# Fitting a helical minibinder to the strands and loops of a DUF4279 domain

A phenylalanine on one of the target's strands lay beneath the starting binder's third helix, in a site mixing aromatic and charged side chains. The target was a DUF4279 domain-containing protein from an Alphaproteobacteria bacterium, and the binder had 70 residues. All structures and binding outcomes here came from computation, not experiment.

Target sequence: MATSATKTEAKAGRKAFVTLRFAGDELDPNDISAILPIEPTRAHTKGEEFFPGPNAGKLRGRTGMWFLATDKLVDGDDLADHLHYVQELLYPAPSDKGRIAKLRKLLDRTHAAAHVTCFWRGDPGETAPQIPAQFKSAIKPLTADIETDFVAGS

Starting binder: MNYEFSESLKKAFQILYKLAEKHNFSDDIVSYIKDLEKAILSAKNPSEFIEFKFEFRELYLDIMEEIEKR

In silico complex, binder last:
Amino acid sequence: MATSATKTEAKAGRKAFVTLRFAGDELDPNDISAILPIEPTRAHTKGEEFFPGPNAGKLRGRTGMWFLATDKLVDGDDLADHLHYVQELLYPAPSDKGRIAKLRKLLDRTHAAAHVTCFWRGDPGETAPQIPAQFKSAIKPLTADIETDFVAGS
Amino acid sequence: MNYEFSESLKKAFQILYKLAEKHNFSDDIVSYIKDLEKAILSAKNPSEFIEFKFEFRELYLDIMEEIEKR
Repeated sequence: MATSATKTEAKAGRKAFVTLRFAGDELDPNDISAILPIEPTRAHTKGEEFFPGPNAGKLRGRTGMWFLATDKLVDGDDLADHLHYVQELLYPAPSDKGRIAKLRKLLDRTHAAAHVTCFWRGDPGETAPQIPAQFKSAIKPLTADIETDFVAGS
Repeated sequence: MNYEFSESLKKAFQILYKLAEKHNFSDDIVSYIKDLEKAILSAKNPSEFIEFKFEFRELYLDIMEEIEKR
């Protein structure tokens, strides 16, 4: 009965995405934006008020933060494409380490930390993706930890 | 839309509320815990849920630091 279900079930970016977060009490997120030429999903300084959503009321930044999620930036549910996007943001050419070096220096100066989270939800029969060693090596100057939030389908 | 407010996260909030009561934290902190719980329950998509989990972690660290001062 649902032979055309693929058209109605096609969902861009919602079953897989990556987040990149820089955070610290001394971090001014504009300094990240000066290095990474992209509008963050959310950014605030420590103590800055923000509105997480219409039903959630107002929150206050517990720390300085720059946060990017790829779910509206990358089409599709292939985690590899979302990881590739983040890697290209950090390395606009494979040998260009300029952004990574500037980020490392900024994080050291502000005592801030970087964090990557990989999100994935599998359909029935799918196995969890592997995070490529290439990506782990690329992000290593910023953080050793890549957190996964993976749930396999039944 | 209520993304993945897991039993472990519910228990984590219960711990925060118990700590706030035990140590007589200000109404501002208690209100923040409530507002963050509302934010997580109201998350429209998984990326908001990830964002709010980080806010929870920051709040938890602030609360534990305050307890250590007392």

Each mutant was built on the baseline, the best design so far, and compared with it. Mutated residues belong to the binder, and the partners they touch belong to the target.

## The loop contacts and the charged rim

The first mutant combined Y32W and F52Y. Y32 had rested against target L59, R60 and R62, hydrogen bonding to the R60 backbone, while F52 touched target P52. The pair came out behind in the prediction. Y52 kept its contact, but W32 retained only R62, suggesting that the larger ring fitted this loop poorly.

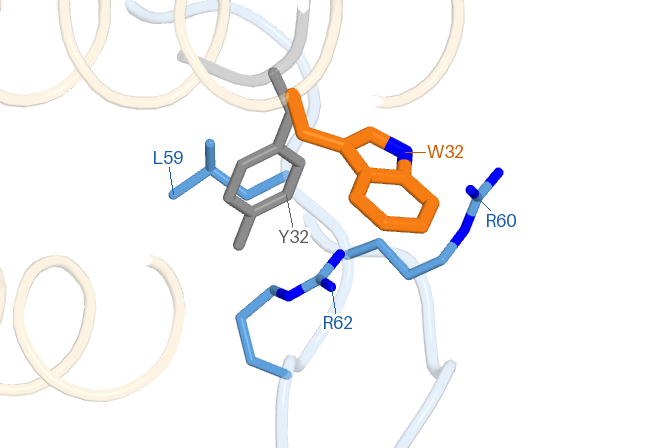
Y32W beside target L59, R60 and R62, with the old side chain gray, the new one orange and target residues blue. These views use one predicted model apiece and draw its polar contacts as dashes; the text counts only contacts that most of the models share.

E4W and R57Y replaced residues that formed salt bridges with target R121 and E147, respectively. Predicted binding weakened. Neither ring found a lasting partner, so charge pairs were apparently given up for little, although binder K53 picked up E147.

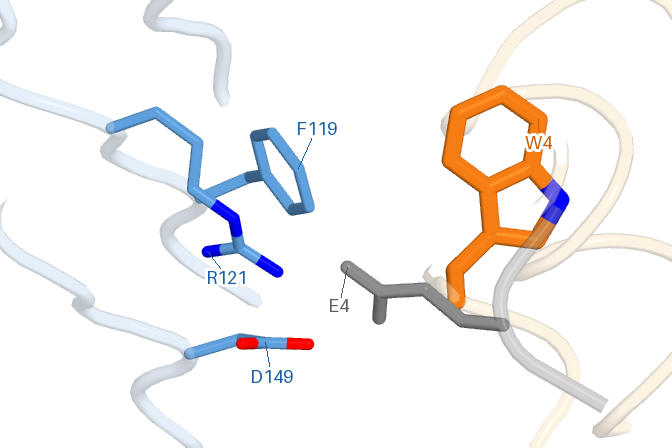
E4W with target F119, R121 and D149.

Y32I revisited the tyrosine on the loop, while E51R reversed a charge that paired with target R42 beside F67. The prediction hardly moved, and the baseline stayed. I32 only grazed R62, and binder E55 lost its hydrogen bond to H44. R51 sat near the like-charged R42 but added packing on M65 and a hydrogen bond to the target P52 backbone, perhaps offsetting the losses.

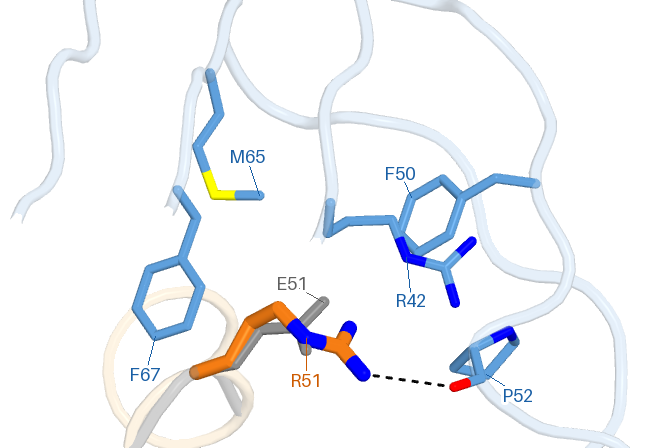
E51R among target R42, F50, P52, M65 and F67.

## The face of the strands

I29M altered a residue that brushed target R62, and I50E one that packed against F17, F67 and T117. This mutant was predicted to bind far more weakly. M29 remained marginal. E50 gained a backbone hydrogen bond with R21 but left F67 and T117 and approached the negative D149, while binder E58 lost its R21 salt bridge. A carboxylate on this hydrophobic patch was the likely culprit.

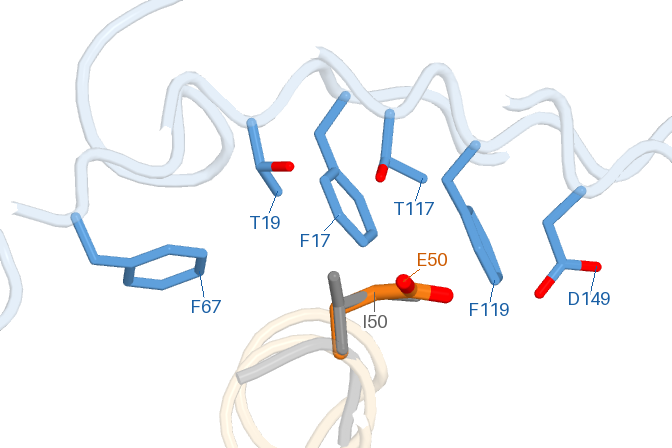
I50E with target F17, T19, F67, T117, F119 and D149.

E4W and E51W put tryptophans in place of the glutamates paired with target R121 and R42. The mutant underperformed in silico. W4 reached F119, W51 spread over target R42, F50, M65 and F67, and binder E48 took over the R42 bridge. However, binder I50 left T117 and F54 shifted from H115 to F67, so the bulk may have disturbed the helix's seating.

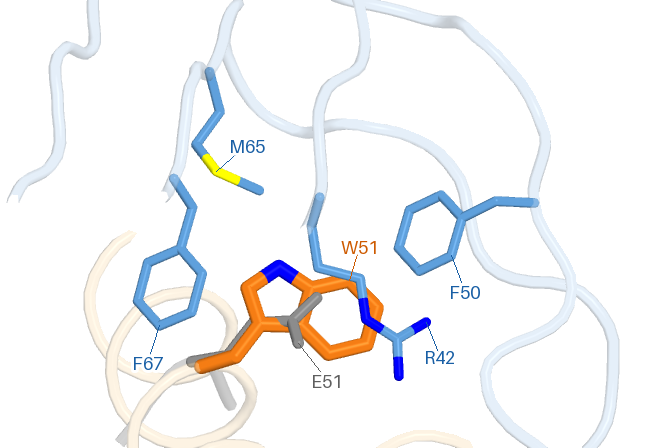
W51 of the E51W mutation against target R42, F50, M65 and F67.

Next came D35N and F54W. D35 had skimmed target A56, K58 and L59, and F54 lay on R21 and H115. The modelled interface improved, and this became the baseline. N35 settled against G57 and K58, hydrogen bonding to the K58 backbone, while W54 kept the same partners with a broader ring. Either change could have accounted for the gain.

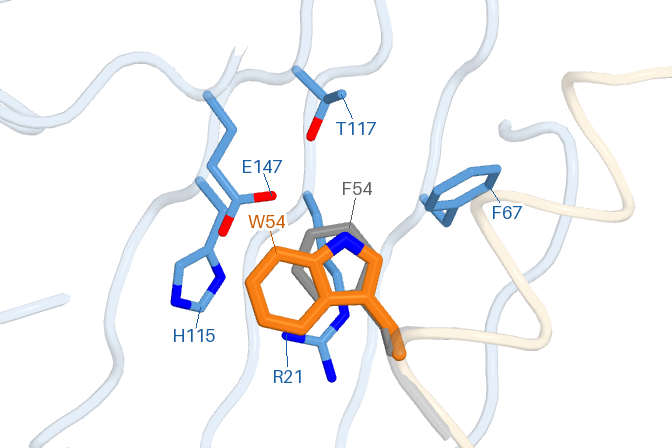
F54W with target R21, F67, H115, T117 and E147.

## Around the aromatic patch and the loop

S47A changed a serine that touched target F17 and hydrogen bonded to D71, and F52Y the ring on target P52. Predicted binding held level, so neither was kept. A47 stayed on F17 without the hydrogen bond, and binder I50 lost T117. A new bond from Y52 to the target P52 backbone may have compensated.

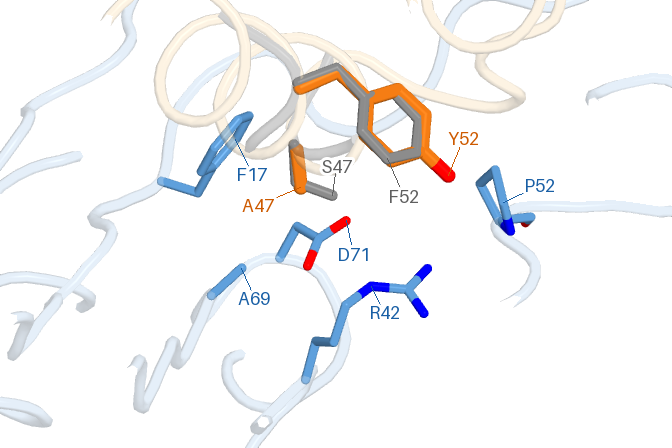
S47A and F52Y near target F17, R42, P52, A69 and D71.

E4Q neutralized the partner of target R121, and L36V shortened a side chain resting on target L59. The modelled interface was about as good as before. Q4 had no steady contact, V36 scarcely reached L59, and binder E55 gained packing on target F50. The R121 bridge therefore looked dispensable.

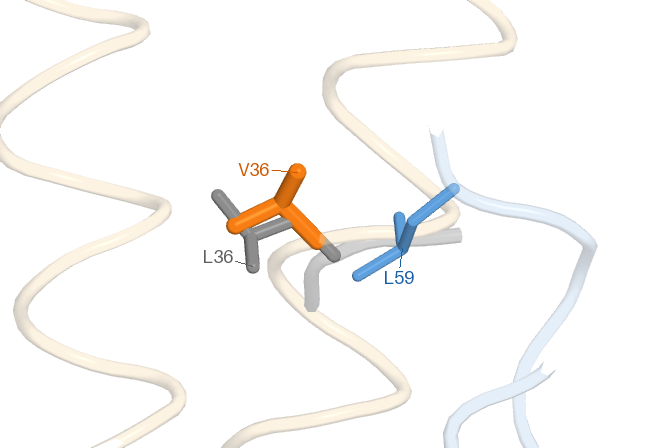
L36V beside target L59.

S47A, at the F17 and D71 contact, returned with D62E, where the aspartate both packed and paired with target R62. Again the prediction was essentially unchanged. E62 preserved the salt bridge and A47 still touched F17, suggesting that the bond to D71 contributed little.

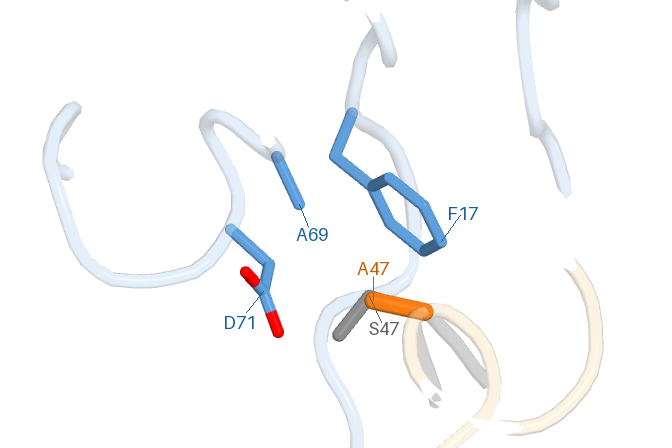
S47A with target F17, A69 and D71.

A39P replaced an alanine on target P52, and E51D shortened the glutamate at R42 and F67. The mutant tied with the baseline in silico, near enough. P39 added A56, D51 kept its salt bridge and F67 contact, binder E55 also paired with R42, and N35 reached target L59. These extra contacts brought no evident benefit.

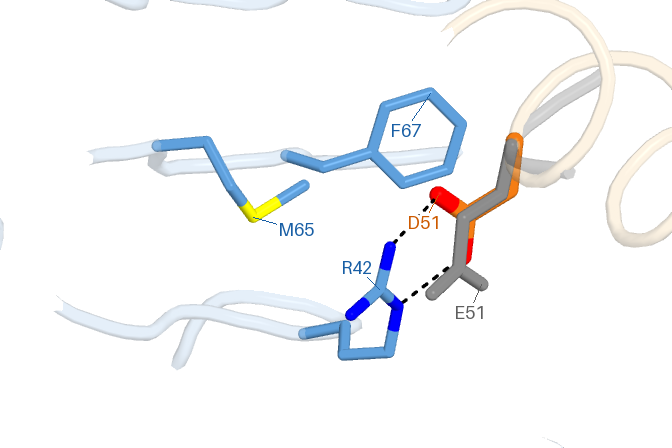
E51D with target R42, M65 and F67.

P46V and I50Y both addressed the aromatic patch, where P46 touched target K15, F17 and F119, and I50 touched F17, F67, T117 and F119. Together they were predicted to impair binding. V46 lost K15, and Y50 lost F67 while hydrogen bonding to D149. That polar contact may have been a poor exchange for the original packing.

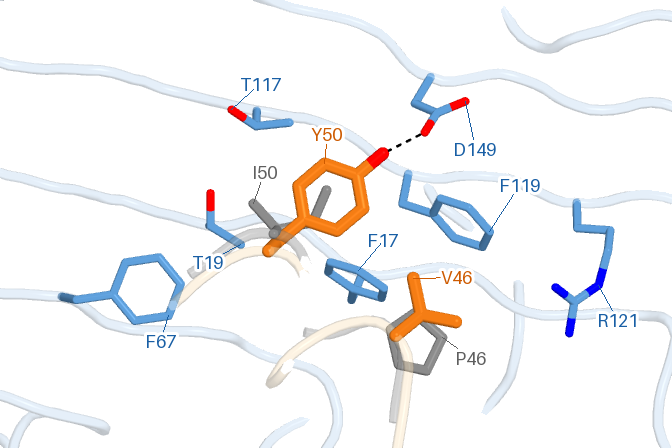
I50Y and P46V over target F17, T19, F67, T117, F119, R121 and D149.

I50M and E51M put methionines at that same isoleucine and at the glutamate on target R42 and F67. Predicted binding was similar, leaving the baseline in place. M50 traded F67 for T19, M51 covered R42, M65 and F67, binder E48 paired with R42, and F52 reached target L59. Flexible nonpolar chains seemed acceptable at both positions.

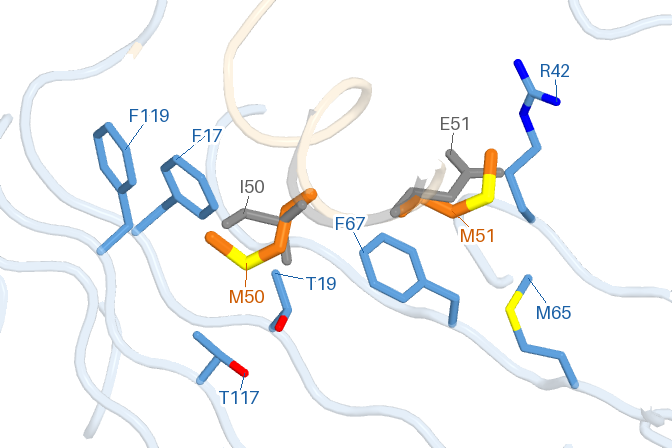
I50M and E51M with target F17, T19, R42, M65, F67, T117 and F119.

## Between the strands and the loop

E51P removed the glutamate paired with target R42, while F52W enlarged the ring on target P52. The modelled interface deteriorated. P51 still touched R42 and F67, W52 reached target R42, F50, P52 and L59, and binder E55 bonded to the R62 backbone, but I50 lost T117. Proline lacks the amide hydrogen that a helix uses, so distortion may have outweighed the added packing.

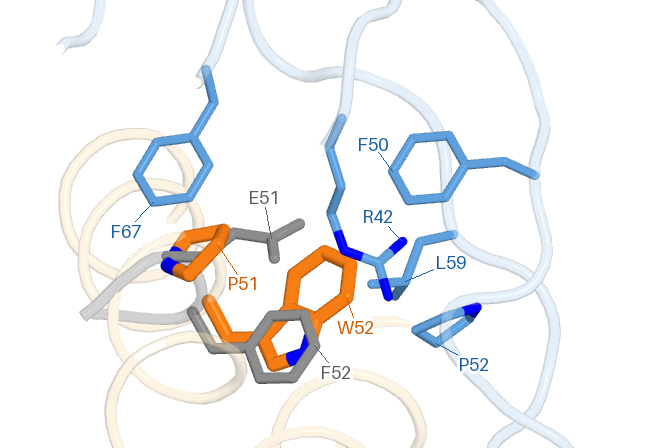
F52W and E51P among target R42, F50, P52, L59 and F67.

E51V and E55F replaced the same glutamate and another that only lightly touched target H44, F50, R60, R62 and M65. This mutant outperformed the baseline in silico and took its place. V51 packed on R42, M65 and F67, and F55 on target H44, F50, L59 and M65. Binder E48 supplied the R42 bridge, F52 gained R42, and binder L59 met target R62 as E58 left it. Nonpolar side chains plausibly suited this largely hydrophobic surface better, though the credit belonged to the pair.

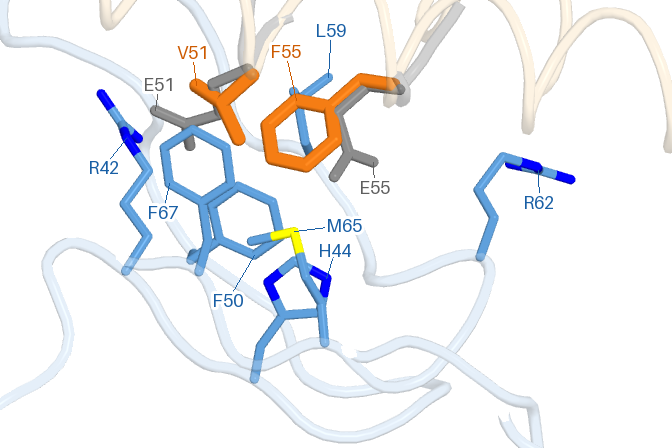
E55F and E51V with target R42, H44, F50, L59, R62, M65 and F67.

Y32F deleted the hydroxyl from the tyrosine bonded to the target R60 backbone, and F52I replaced the ring now on target R42 and P52. The result fell behind in the prediction. F32 kept its packing without that bond, I52 hardly reached P52, and binder E48 lost its R42 bridge. A new bond from N35 to the G57 backbone apparently could not cover these losses.

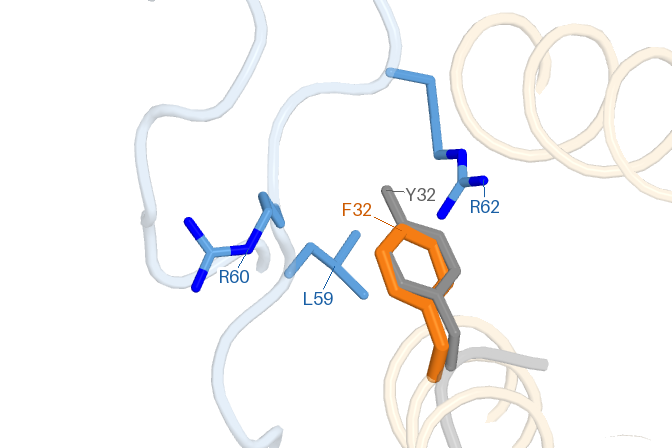
Y32F against target L59, R60 and R62.

## The polar margins

K38Q altered a lysine that touched target N55 and A56 and bonded to the N55 backbone. Its companion, E58L, replaced a glutamate paired with R21 and resting on T63. Predicted binding stayed about the same. Q38 kept only A56 and L58 moved to R62. Binder K53 lost D149, W54 exchanged H115 for A23 and T63, and I50 gained F119, so new packing may have balanced lost polar contacts.

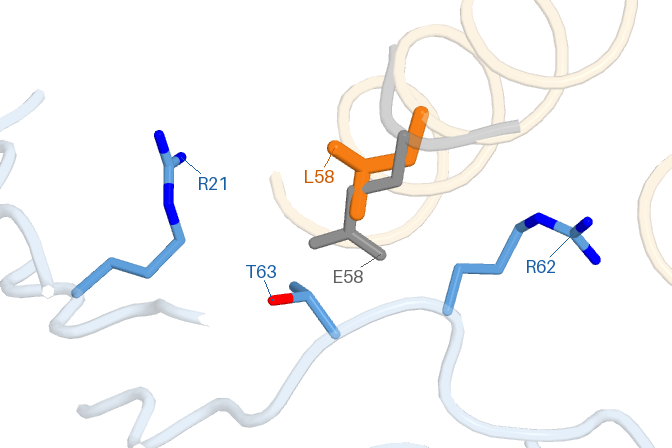
E58L with target R21, R62 and T63.

D28E lengthened a residue with no stable partner, and R57K changed the arginine paired with target E147. The prediction showed no real difference. E28 just brushed R60 and K57 made no lasting contact, implying that the E147 bridge was not essential.

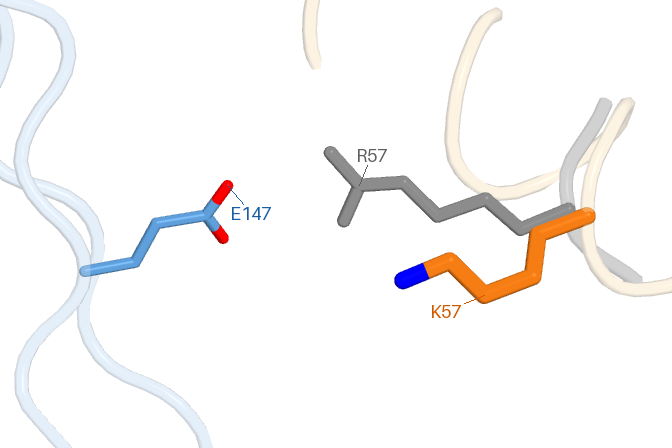
R57K near target E147.

D28E, at that same unpartnered position, was also combined with E48D, at the salt bridge to target R42. The mutant ran level with the baseline in silico and was not kept. D48 held the bridge, E28 formed one with R60, and binder I50 touched D149. The added charge pair may have offered little over contact with water.

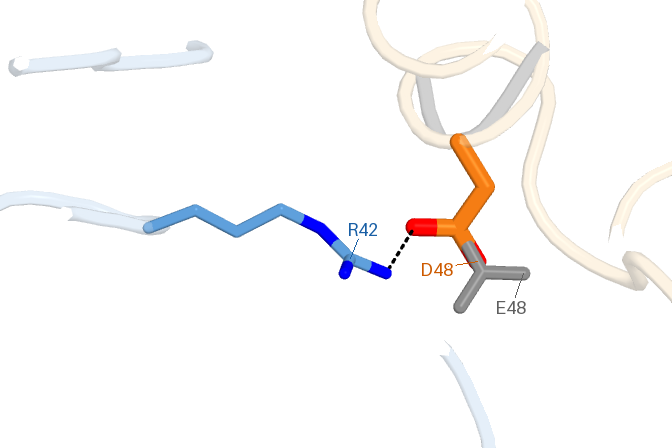
E48D beside target R42.

## What the target wants from a binder

The best design carried D35N, E51V, F54W and E55F. It was predicted to bind more tightly than the start, with a confidently modelled interface.

Final binder: MNYEFSESLKKAFQILYKLAEKHNFSDDIVSYIKNLEKAILSAKNPSEFIVFKWFFRELYLDIMEEIEKR

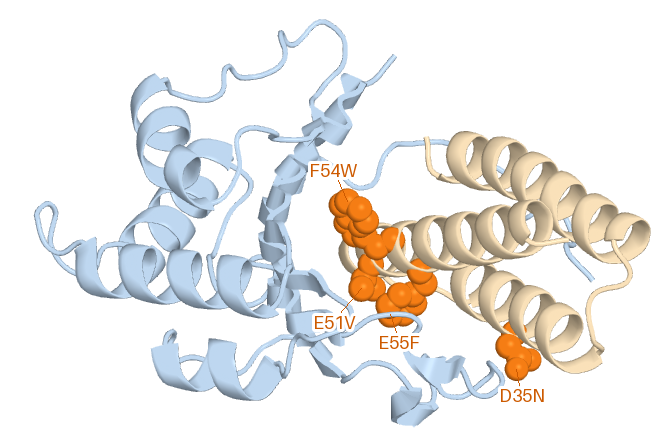
The final complex, with the target pale blue, the binder pale orange and side chains that differ from the start as orange spheres.

The predictions favored a nonpolar face on helix 3. That meant binder P46 and I50 (or methionine at 50) over the target's F17 patch, a compact V51 on M65 and F67, F55 against target H44 and F50, and W54 on R21 and H115. Along the target's loop, they favored a phenylalanine or tyrosine at binder position 52, with Y32 and N35 hydrogen bonding to the backbone. Both improved designs that held R42 did so through an acid, first at 51 and then at 48, whereas several outer salt bridges could be lost at little predicted cost.

The clearest thing to avoid was an acid at binder position 50. Tyrosine there, tryptophan at 4, 32 or 51, proline at 51 and isoleucine at 52 also appeared only in mutants predicted to bind more weakly. Since mutations always came in pairs, these were warnings about combinations more than verdicts on single residues.